# Fitting a nanobody to holo-[acyl-carrier-protein] synthase

How do you bury a greasy patch without stranding the polar groups around it? That was the problem at this site on holo-[acyl-carrier-protein] synthase from a Marinimicrobia bacterium. The target's Leu18, Ile24, Ile33, Leu37, Pro42 and Phe46 offered nonpolar surface, but they lay among Lys15, Asn19, Glu21 and His25, which give up favorable interactions with water when covered.

The binder was a 118-residue nanobody, numbered sequentially rather than by an antibody scheme. All structures and binding effects here were computed, not measured.

Target sequence: MISVGTDIVKVSRIKKLLNNERFIHRVYSKKEIDYCLSRPYPELSFSGKFAGKEAVKKALYSSGRIKYIPTFKSIQILNKKDFSPFVEIDITGFYQNIVFYISVSHEKNYAIAFVHADIN

Starting nanobody: QVQLQESGGGLVQAGGSLRLSCAASGYSLRFYTVGWYRQAPGKEREFVAAIRYGGITNYADSVKGRFTISRDNAKNTVYLQMNSLKPEDTAVYYCAANFFSNPERLYWGQGTQVTVSS

The two are predicted to dock like this:
Amino acid sequence: MISVGTDIVKVSRIKKLLNNERFIHRVYSKKEIDYCLSRPYPELSFSGKFAGKEAVKKALYSSGRIKYIPTFKSIQILNKKDFSPFVEIDITGFYQNIVFYISVSHEKNYAIAFVHADIN
Amino acid sequence: QVQLQESGGGLVQAGGSLRLSCAASGYSLRFYTVGWYRQAPGKEREFVAAIRYGGITNYADSVKGRFTISRDNAKNTVYLQMNSLKPEDTAVYYCAANFFSNPERLYWGQGTQVTVSS
């Protein structure tokens, strides 16, 4: 079964939220924070990951295979050595394997993510 | 708001070393650019060194090769290792910090005196 999700966010909205350290720790894992702070414009990377997390939630919800929405922090948008994103999530329950494919793009004002979930 | 407390200043002979500390309470310095500045009597405050969120460092030309800035996130502390000290390094040393998403809001410590005798 294939499910998709997309999300777009304003960078300025995320930037305001990032002034609150509790928001940062509630939404992002340590690995995600370390990556974003290593980037030239951390707010763009944080925004891209936020959009990615939202897109994953939408893909899972539209699948009909999950009865609860995972927390933002539990949905990790991580990066390979070439900086390309991938999804790491601990989903417990009745589904056995879900493979996520993700693309993230950002511009100074917006970040967008697209997620393809292959649910077996 | 982040509150900064400097320590480690004192009297040292020329050629000696000191290690300054800038400890923060209330907020994690890992999200901050932290810098050291100094002010000698009758002079304007001048930049010494900074460490950005993510670890990139920058130094004033007058201290390159002699001073090293570093960060320990576990201790929420930024250090300035000062080697080969000269009498012209005598000043009050201040740490200052800005949040990564708000570079225009700078928070200052109270300062620590460094005196280098000849």

Each mutant was made from, and compared with, the current lead, initially this starting nanobody. All substitutions were in the binder.

## 1. Serine 28 to tyrosine

Changing serine 28 to tyrosine in CDR1 was predicted to weaken binding. Serine had made both a backbone and a side-chain hydrogen bond to target Glu21. Tyrosine kept only the first and rested against target His25, while binder Phe99 picked up contact with Glu21. The added packing apparently did not repay the change.

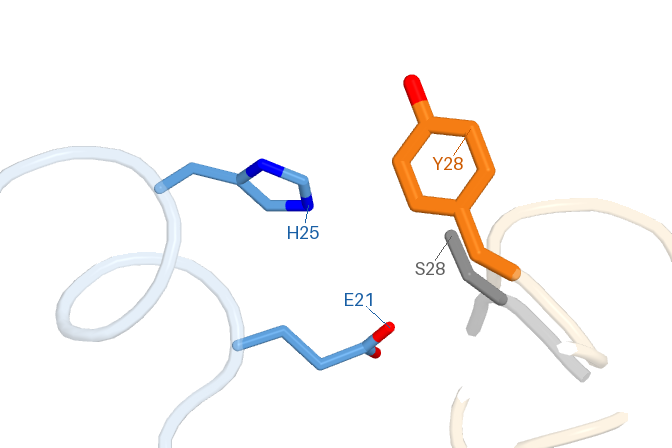
Serine 28 to tyrosine near target Glu21 and His25, with the old side chain gray, the new one orange and target residues blue. Each close-up shows one of several predicted models, with close polar atoms joined by dashes; the description keeps to bonds found in a majority of the models.

## 2. Glycine 54 to asparagine

Glycine 54 to asparagine, in CDR2, left predicted affinity about the same. Both residues only grazed target Leu37, so the amide found no partner. Binder Arg30 no longer sat close to the like-charged target Lys30, but this brought no clear benefit, and glycine stayed.

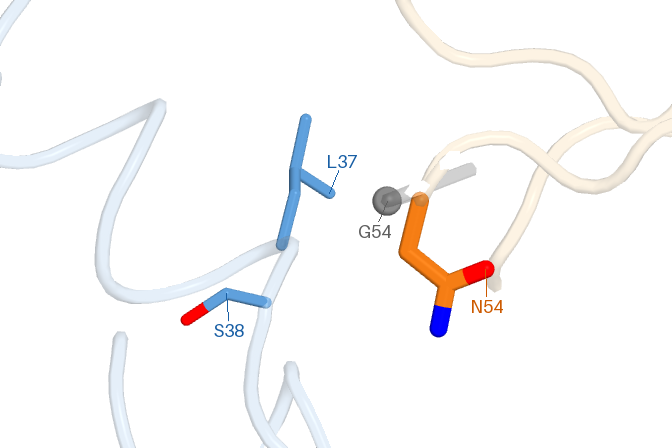
Glycine 54 to asparagine beside target Leu37 and Ser38.

## 3. Phenylalanine 31 to tryptophan, serine 101 to aspartate

Combining phenylalanine 31 to tryptophan with serine 101 to aspartate gave a large predicted loss, and the complex could not be modelled reliably. In CDR1, Phe31 had nestled against target Glu21, Ile24, His25, Ile33 and Leu37. In CDR3, Ser101 had touched target Lys15 and hydrogen-bonded to Asn19. An oversized ring or a poorly solvated charge could each have been responsible.

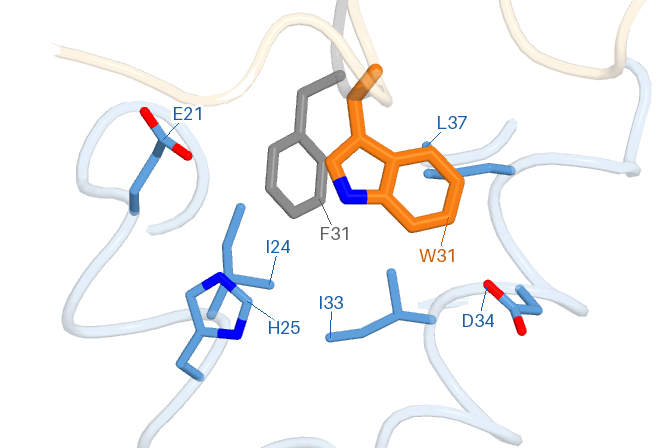
Phenylalanine 31 to tryptophan, overlaid on the earlier design's pose, among target Glu21, Ile24, His25, Ile33 and Leu37.

## 4. Arginine 30 to serine

With arginine 30 changed to serine in CDR1, the nanobody was predicted to bind worse. Arginine had formed a salt bridge with target Asp34 while lying near the positive Lys30. Serine merely brushed target Leu37. An attraction and a repulsion disappeared together, so the contacts alone did not explain the loss.

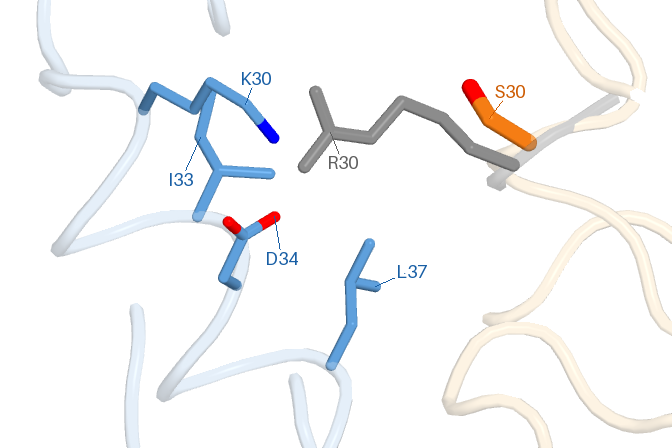
Arginine 30 to serine near target Lys30, Ile33, Asp34 and Leu37.

## 5. Tyrosine 27 to leucine, phenylalanine 31 to tyrosine

Predicted affinity was far lower for tyrosine 27 to leucine together with phenylalanine 31 to tyrosine. No dependable binding pose emerged. The mutant removed a CDR1 ring that had leaned on target Glu21 and added a hydroxyl to the ring facing Ile24, Ile33 and Leu37. Neither substitution could be blamed individually.

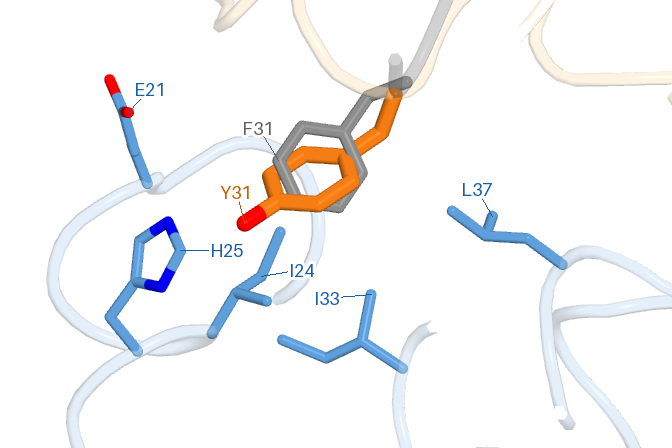
Phenylalanine 31 to tyrosine among target Glu21, Ile24, His25, Ile33 and Leu37.

## 6. Asparagine 58 to tyrosine, serine 101 to threonine

Asparagine 58 to tyrosine plus serine 101 to threonine was predicted to strengthen binding, and this mutant became the current lead. Position 58 in CDR2 had no lasting target contact either way. Threonine kept serine's contact with target Lys15 and its hydrogen bond to Asn19.

The new contacts lay elsewhere: binder Arg52 hydrogen-bonded to the backbone of target Arg39, and binder Phe100 reached target Ile24. The loops may have seated better, though the credit belonged to the pair.

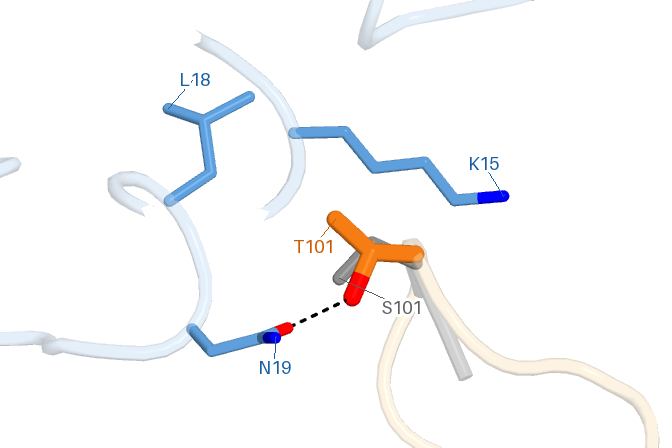
Serine 101 to threonine beside target Lys15, Leu18 and Asn19.

## 7. Asparagine 102 to serine

Swapping asparagine 102 to serine made no real difference to predicted affinity. Neither side chain at this CDR3 position engaged the target consistently, which probably made one small polar group as good as another. Asn102 was retained.

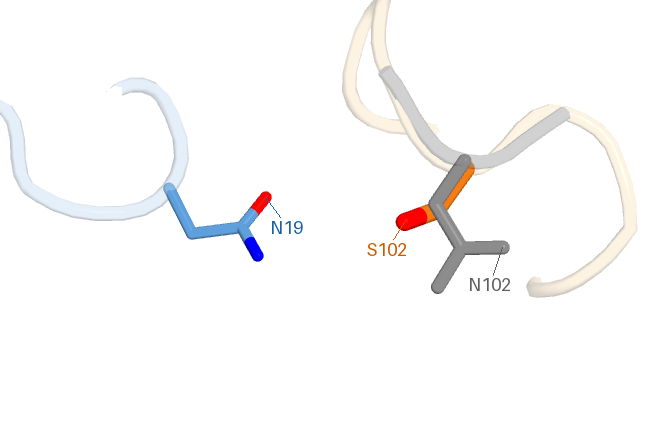
Asparagine 102 to serine, shown with target Asn19.

## 8. Arginine 30 to tyrosine, threonine 101 to lysine

The mutant carrying arginine 30 to tyrosine and threonine 101 to lysine was predicted to bind far more weakly, with no trustworthy pose. It gave up the salt bridge to target Asp34 and the hydroxyl that had bonded to Asn19. Lysine might also have been repelled by target Lys15, but the two substitutions were not separated.

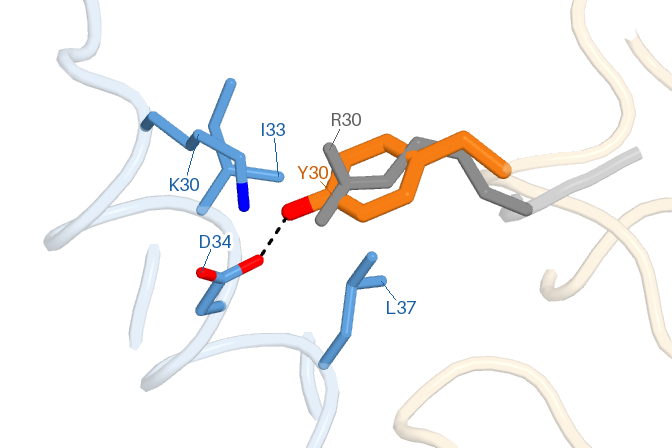
Arginine 30 to tyrosine near target Lys30, Ile33, Asp34 and Leu37.

## 9. Phenylalanine 31 to isoleucine

On its own, phenylalanine 31 to isoleucine produced a large predicted loss and left the binding mode uncertain. Isoleucine is also hydrophobic, so greasiness was evidently not enough. A shorter, branched side chain probably could not span the target surface from Ile24 to Leu37 as the flat ring had.

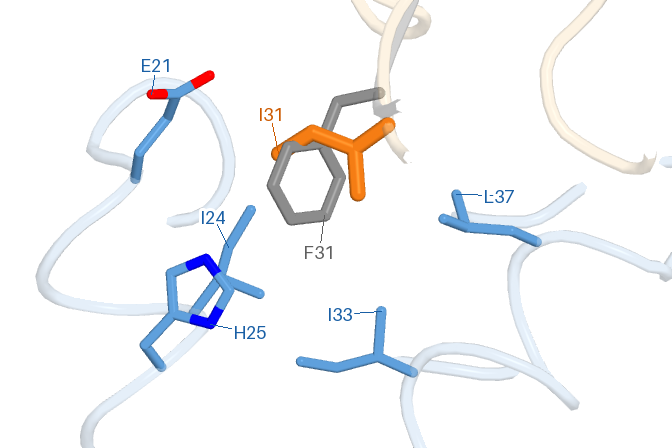
Phenylalanine 31 to isoleucine among target Glu21, Ile24, His25, Ile33 and Leu37.

## 10. Phenylalanine 31 to glycine

Phenylalanine 31 to glycine was predicted to weaken binding severely, again without a credible pose. Glycine offered no side chain to cover target Ile24, Ile33 and Leu37, and it may have loosened CDR1 as well. Phe31 looked like an anchor.

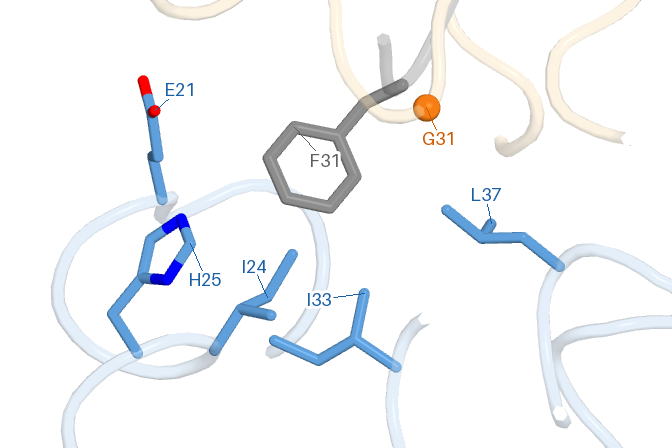
Phenylalanine 31 to glycine among target Glu21, Ile24, His25, Ile33 and Leu37.

## 11. Arginine 52 to serine, tyrosine 53 to glutamine

Changing arginine 52 to serine and tyrosine 53 to glutamine in CDR2 made predicted affinity much lower. Arginine had hydrogen-bonded to the backbone of target Leu37, Arg39 and Pro40, and serine reached none of them. Glutamine kept tyrosine's contact with target Leu37 but lost Pro42, while binder Phe100 lost target Ile24. Both polar and nonpolar grip were reduced, and either could have mattered.

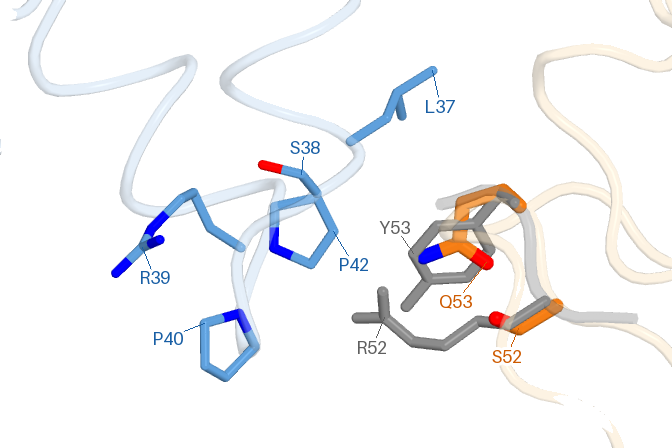
Arginine 52 to serine and tyrosine 53 to glutamine facing target Leu37, Arg39, Pro40 and Pro42.

## 12. Arginine 30 to isoleucine

Arginine 30 to isoleucine gave a predicted gain and was carried into the current lead. The salt bridge to target Asp34 and the repulsion from Lys30 both vanished, leaving only a glancing contact with Leu37. Binder Tyr27 gained packing on target Glu21, while binder Arg52 lost its bond to target Pro40.

Serine had made much the same contacts in mutant 4, so they did not explain the difference. Perhaps a branched, nonpolar residue supported the loop better. The salt bridge was evidently dispensable.

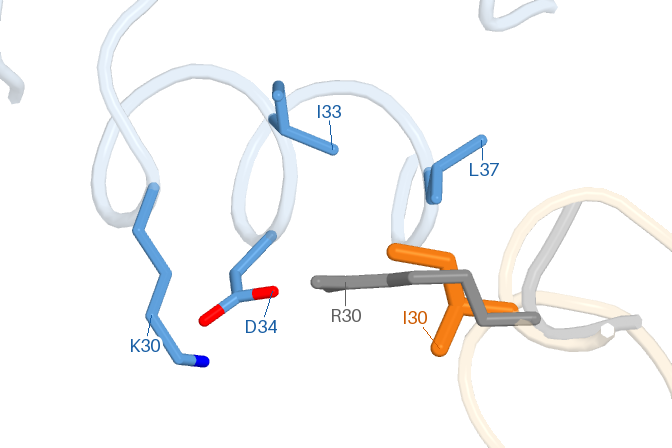
Arginine 30 to isoleucine near target Lys30, Ile33, Asp34 and Leu37.

## 13. Serine 28 to histidine, phenylalanine 31 to tyrosine

Serine 28 to histidine with phenylalanine 31 to tyrosine was predicted to bind about as well as the current lead, which stayed. Ser28 by then held target Glu21 only through a backbone hydrogen bond, and histidine added a side-chain bond and packing. Tyr31 preserved the ring's contacts and hydrogen-bonded to target His25, while binder Tyr27 lost Glu21.

Extra hydrogen bonds may only have replaced those made with water. Tyr31 was tolerated here, so mutant 5 probably owed its result to Leu27 or to the different surroundings.

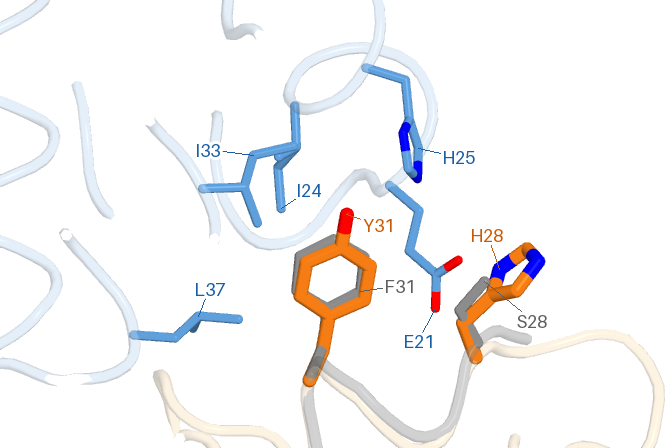
Serine 28 to histidine and phenylalanine 31 to tyrosine near target Glu21, Ile24, His25, Ile33 and Leu37.

## 14. Phenylalanine 99 to arginine

After changing phenylalanine 99 to arginine in CDR3, the nanobody was predicted to bind more tightly, making it the current lead. The ring had lain against target Leu18 and Asn19. Arginine still touched Asn19 and donated a hydrogen bond to the Leu18 backbone, suggesting that this polar edge suited a long donor.

Binder Thr101 shifted its packing from target Lys15 to Leu18. Binder Tyr27 and Phe31 lost contact with target Glu21 and His25, respectively, without cancelling the gain.

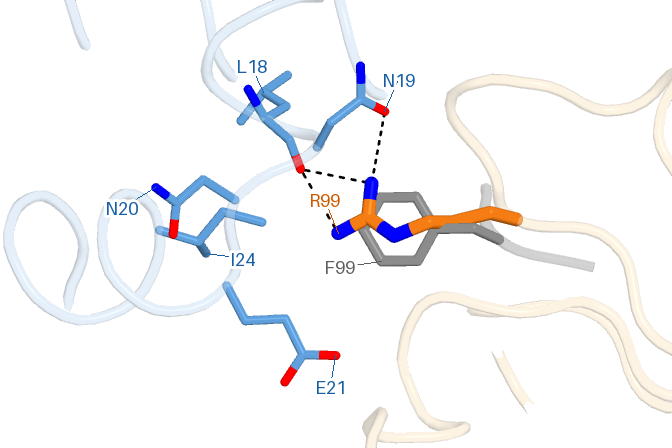
Phenylalanine 99 to arginine beside target Leu18, Asn19, Asn20 and Glu21.

## 15. Tyrosine 53 to phenylalanine, arginine 99 to serine

Pairing tyrosine 53 to phenylalanine with arginine 99 to serine resulted in a predicted loss. Phe53 covered target Leu37 and Pro42 just as tyrosine had, whereas Ser99 fell short of both Leu18 and Asn19. That made position 99 the likelier cause, although neither substitution was tested alone.

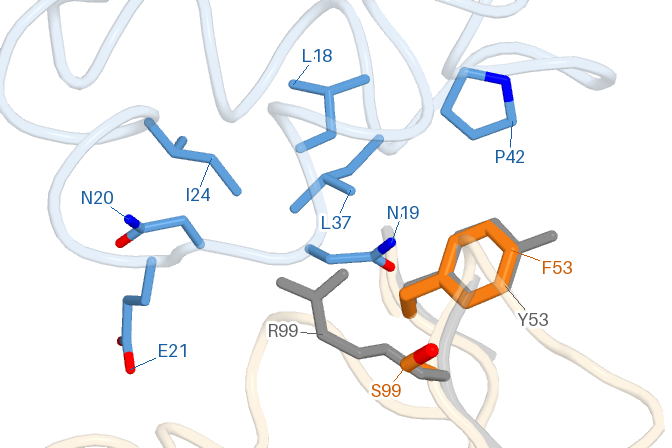
Tyrosine 53 to phenylalanine and arginine 99 to serine, with target Leu18, Asn19, Leu37 and Pro42.

## 16. Phenylalanine 100 to arginine

Phenylalanine 100 to arginine was predicted to bind far worse, and no convincing complex was found. This CDR3 ring had sat among target Leu18, Ile24, Leu37, Pro42 and Phe46. Unlike its neighbor at 99, it faced a thoroughly nonpolar surface, where burying a charge would probably be costly.

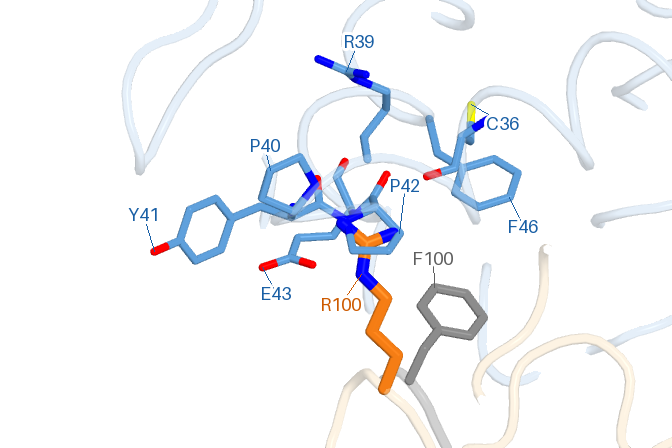
Phenylalanine 100 to arginine, overlaid on the earlier design's pose, near target Pro40, Pro42, Glu43 and Phe46.

## 17. Tyrosine 53 to arginine, glycine 54 to serine

A large predicted loss followed tyrosine 53 to arginine with glycine 54 to serine. Arg53 touched target Leu37 but not Pro42, and Ser54, like glycine, only skimmed Leu37 and Ser38. Binder Thr101 gained packing on target Asn19, but binder Arg52 lost its bonds to the target's Leu37 and Arg39 backbone. Together, the substitutions seemed to unseat CDR2.

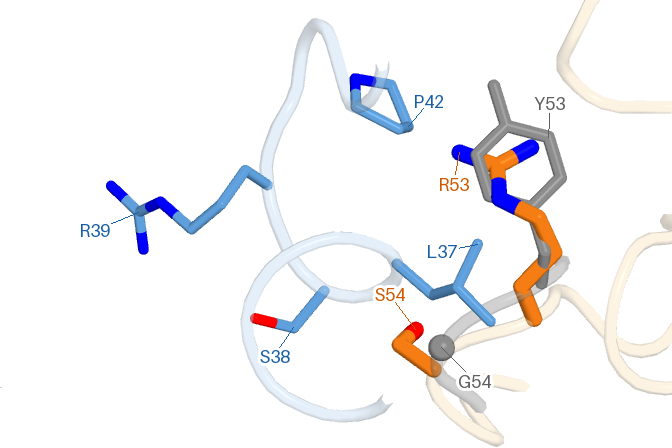
Tyrosine 53 to arginine and glycine 54 to serine near target Leu37, Ser38, Arg39 and Pro42.

## 18. Phenylalanine 100 to leucine, threonine 101 to tyrosine

For phenylalanine 100 to leucine plus threonine 101 to tyrosine, predicted affinity was much lower. Leucine made only faint contact with the patch the ring had filled. Tyrosine traded the bond to target Asn19 for packing on Lys15, Leu18 and Glu43, with hydrogen bonds to Glu43.

Meanwhile, binder Arg52 lost its bonds to target Leu37 and Arg39, and binder Tyr53 came off Leu37. New contacts at the rim apparently could not compensate for a loosened center.

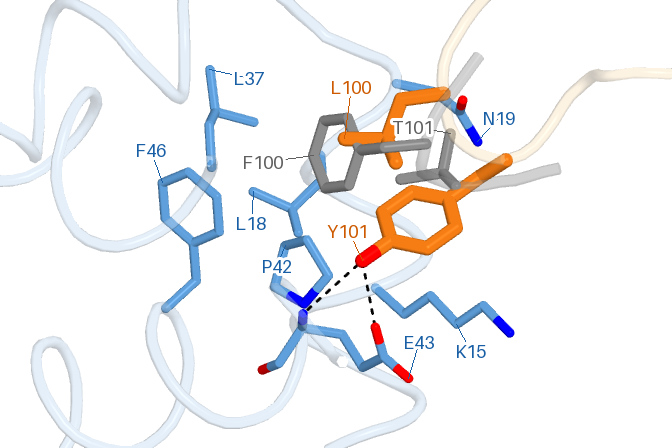
Phenylalanine 100 to leucine and threonine 101 to tyrosine among target Lys15, Leu18, Leu37, Pro42, Glu43 and Phe46.

## 19. Glycine 54 to phenylalanine

Glycine 54 to phenylalanine was predicted to weaken binding greatly. Where glycine had scarcely met target Leu37 and Ser38, the ring pressed against Asp34 and Ser38, and binder Arg52 lost its bonds to the target's Leu37 and Arg39 backbone. Asparagine had been tolerated here before those bonds appeared, so the bulky ring may have pushed CDR2 out of position.

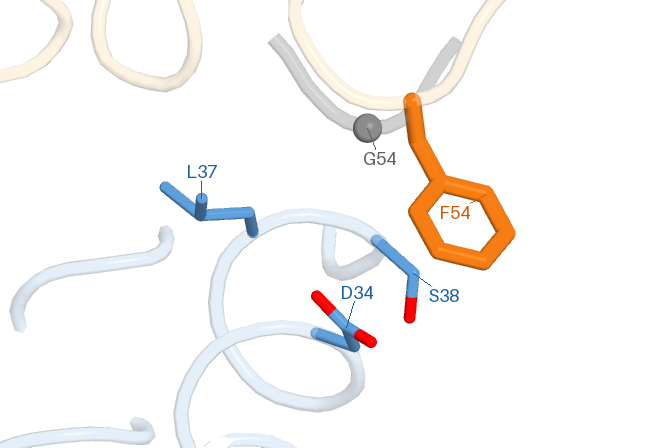
Glycine 54 to phenylalanine beside target Asp34, Leu37 and Ser38.

## The final design and what the target wants

The best design was mutant 14, predicted to bind far more tightly than the starting nanobody and with a confidently modelled interface. It carried arginine 30 to isoleucine, asparagine 58 to tyrosine, phenylalanine 99 to arginine and serine 101 to threonine.

Final nanobody: QVQLQESGGGLVQAGGSLRLSCAASGYSLIFYTVGWYRQAPGKEREFVAAIRYGGITYYADSVKGRFTISRDNAKNTVYLQMNSLKPEDTAVYYCAANRFTNPERLYWGQGTQVTVSS

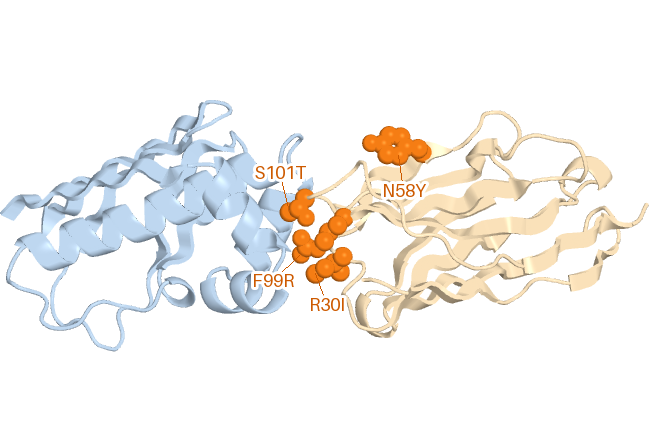
The final complex, with the target pale blue, the binder pale orange and side chains that differ from the start as orange spheres.

The predictions favored an aromatic core. Binder Phe31 covered target Glu21, Ile24, Ile33 and Leu37, Phe100 filled the patch from Leu18 to Phe46, and Tyr53 lay over Leu37 and Pro42. Around that core, they favored well-placed hydrogen bonds: binder Arg52 to the backbone of target Leu37, Arg39 and Pro40, Arg99 to the Leu18 backbone, Thr101's small hydroxyl to Asn19, and Ser28's backbone bond to Glu21. Isoleucine was preferred at 30 despite making little contact.

They disfavored dropping the ring at 31, placing a charge at 100, and putting a large ring at 54 or tyrosine at 28. Mutants that removed the ring at 53, shortened either arginine, or put charge or bulk at 101 also fared badly in prediction, though always alongside another substitution. Above all, the predictions argued against adding edge contacts at the expense of the aromatic core or Arg52's hold on the target backbone.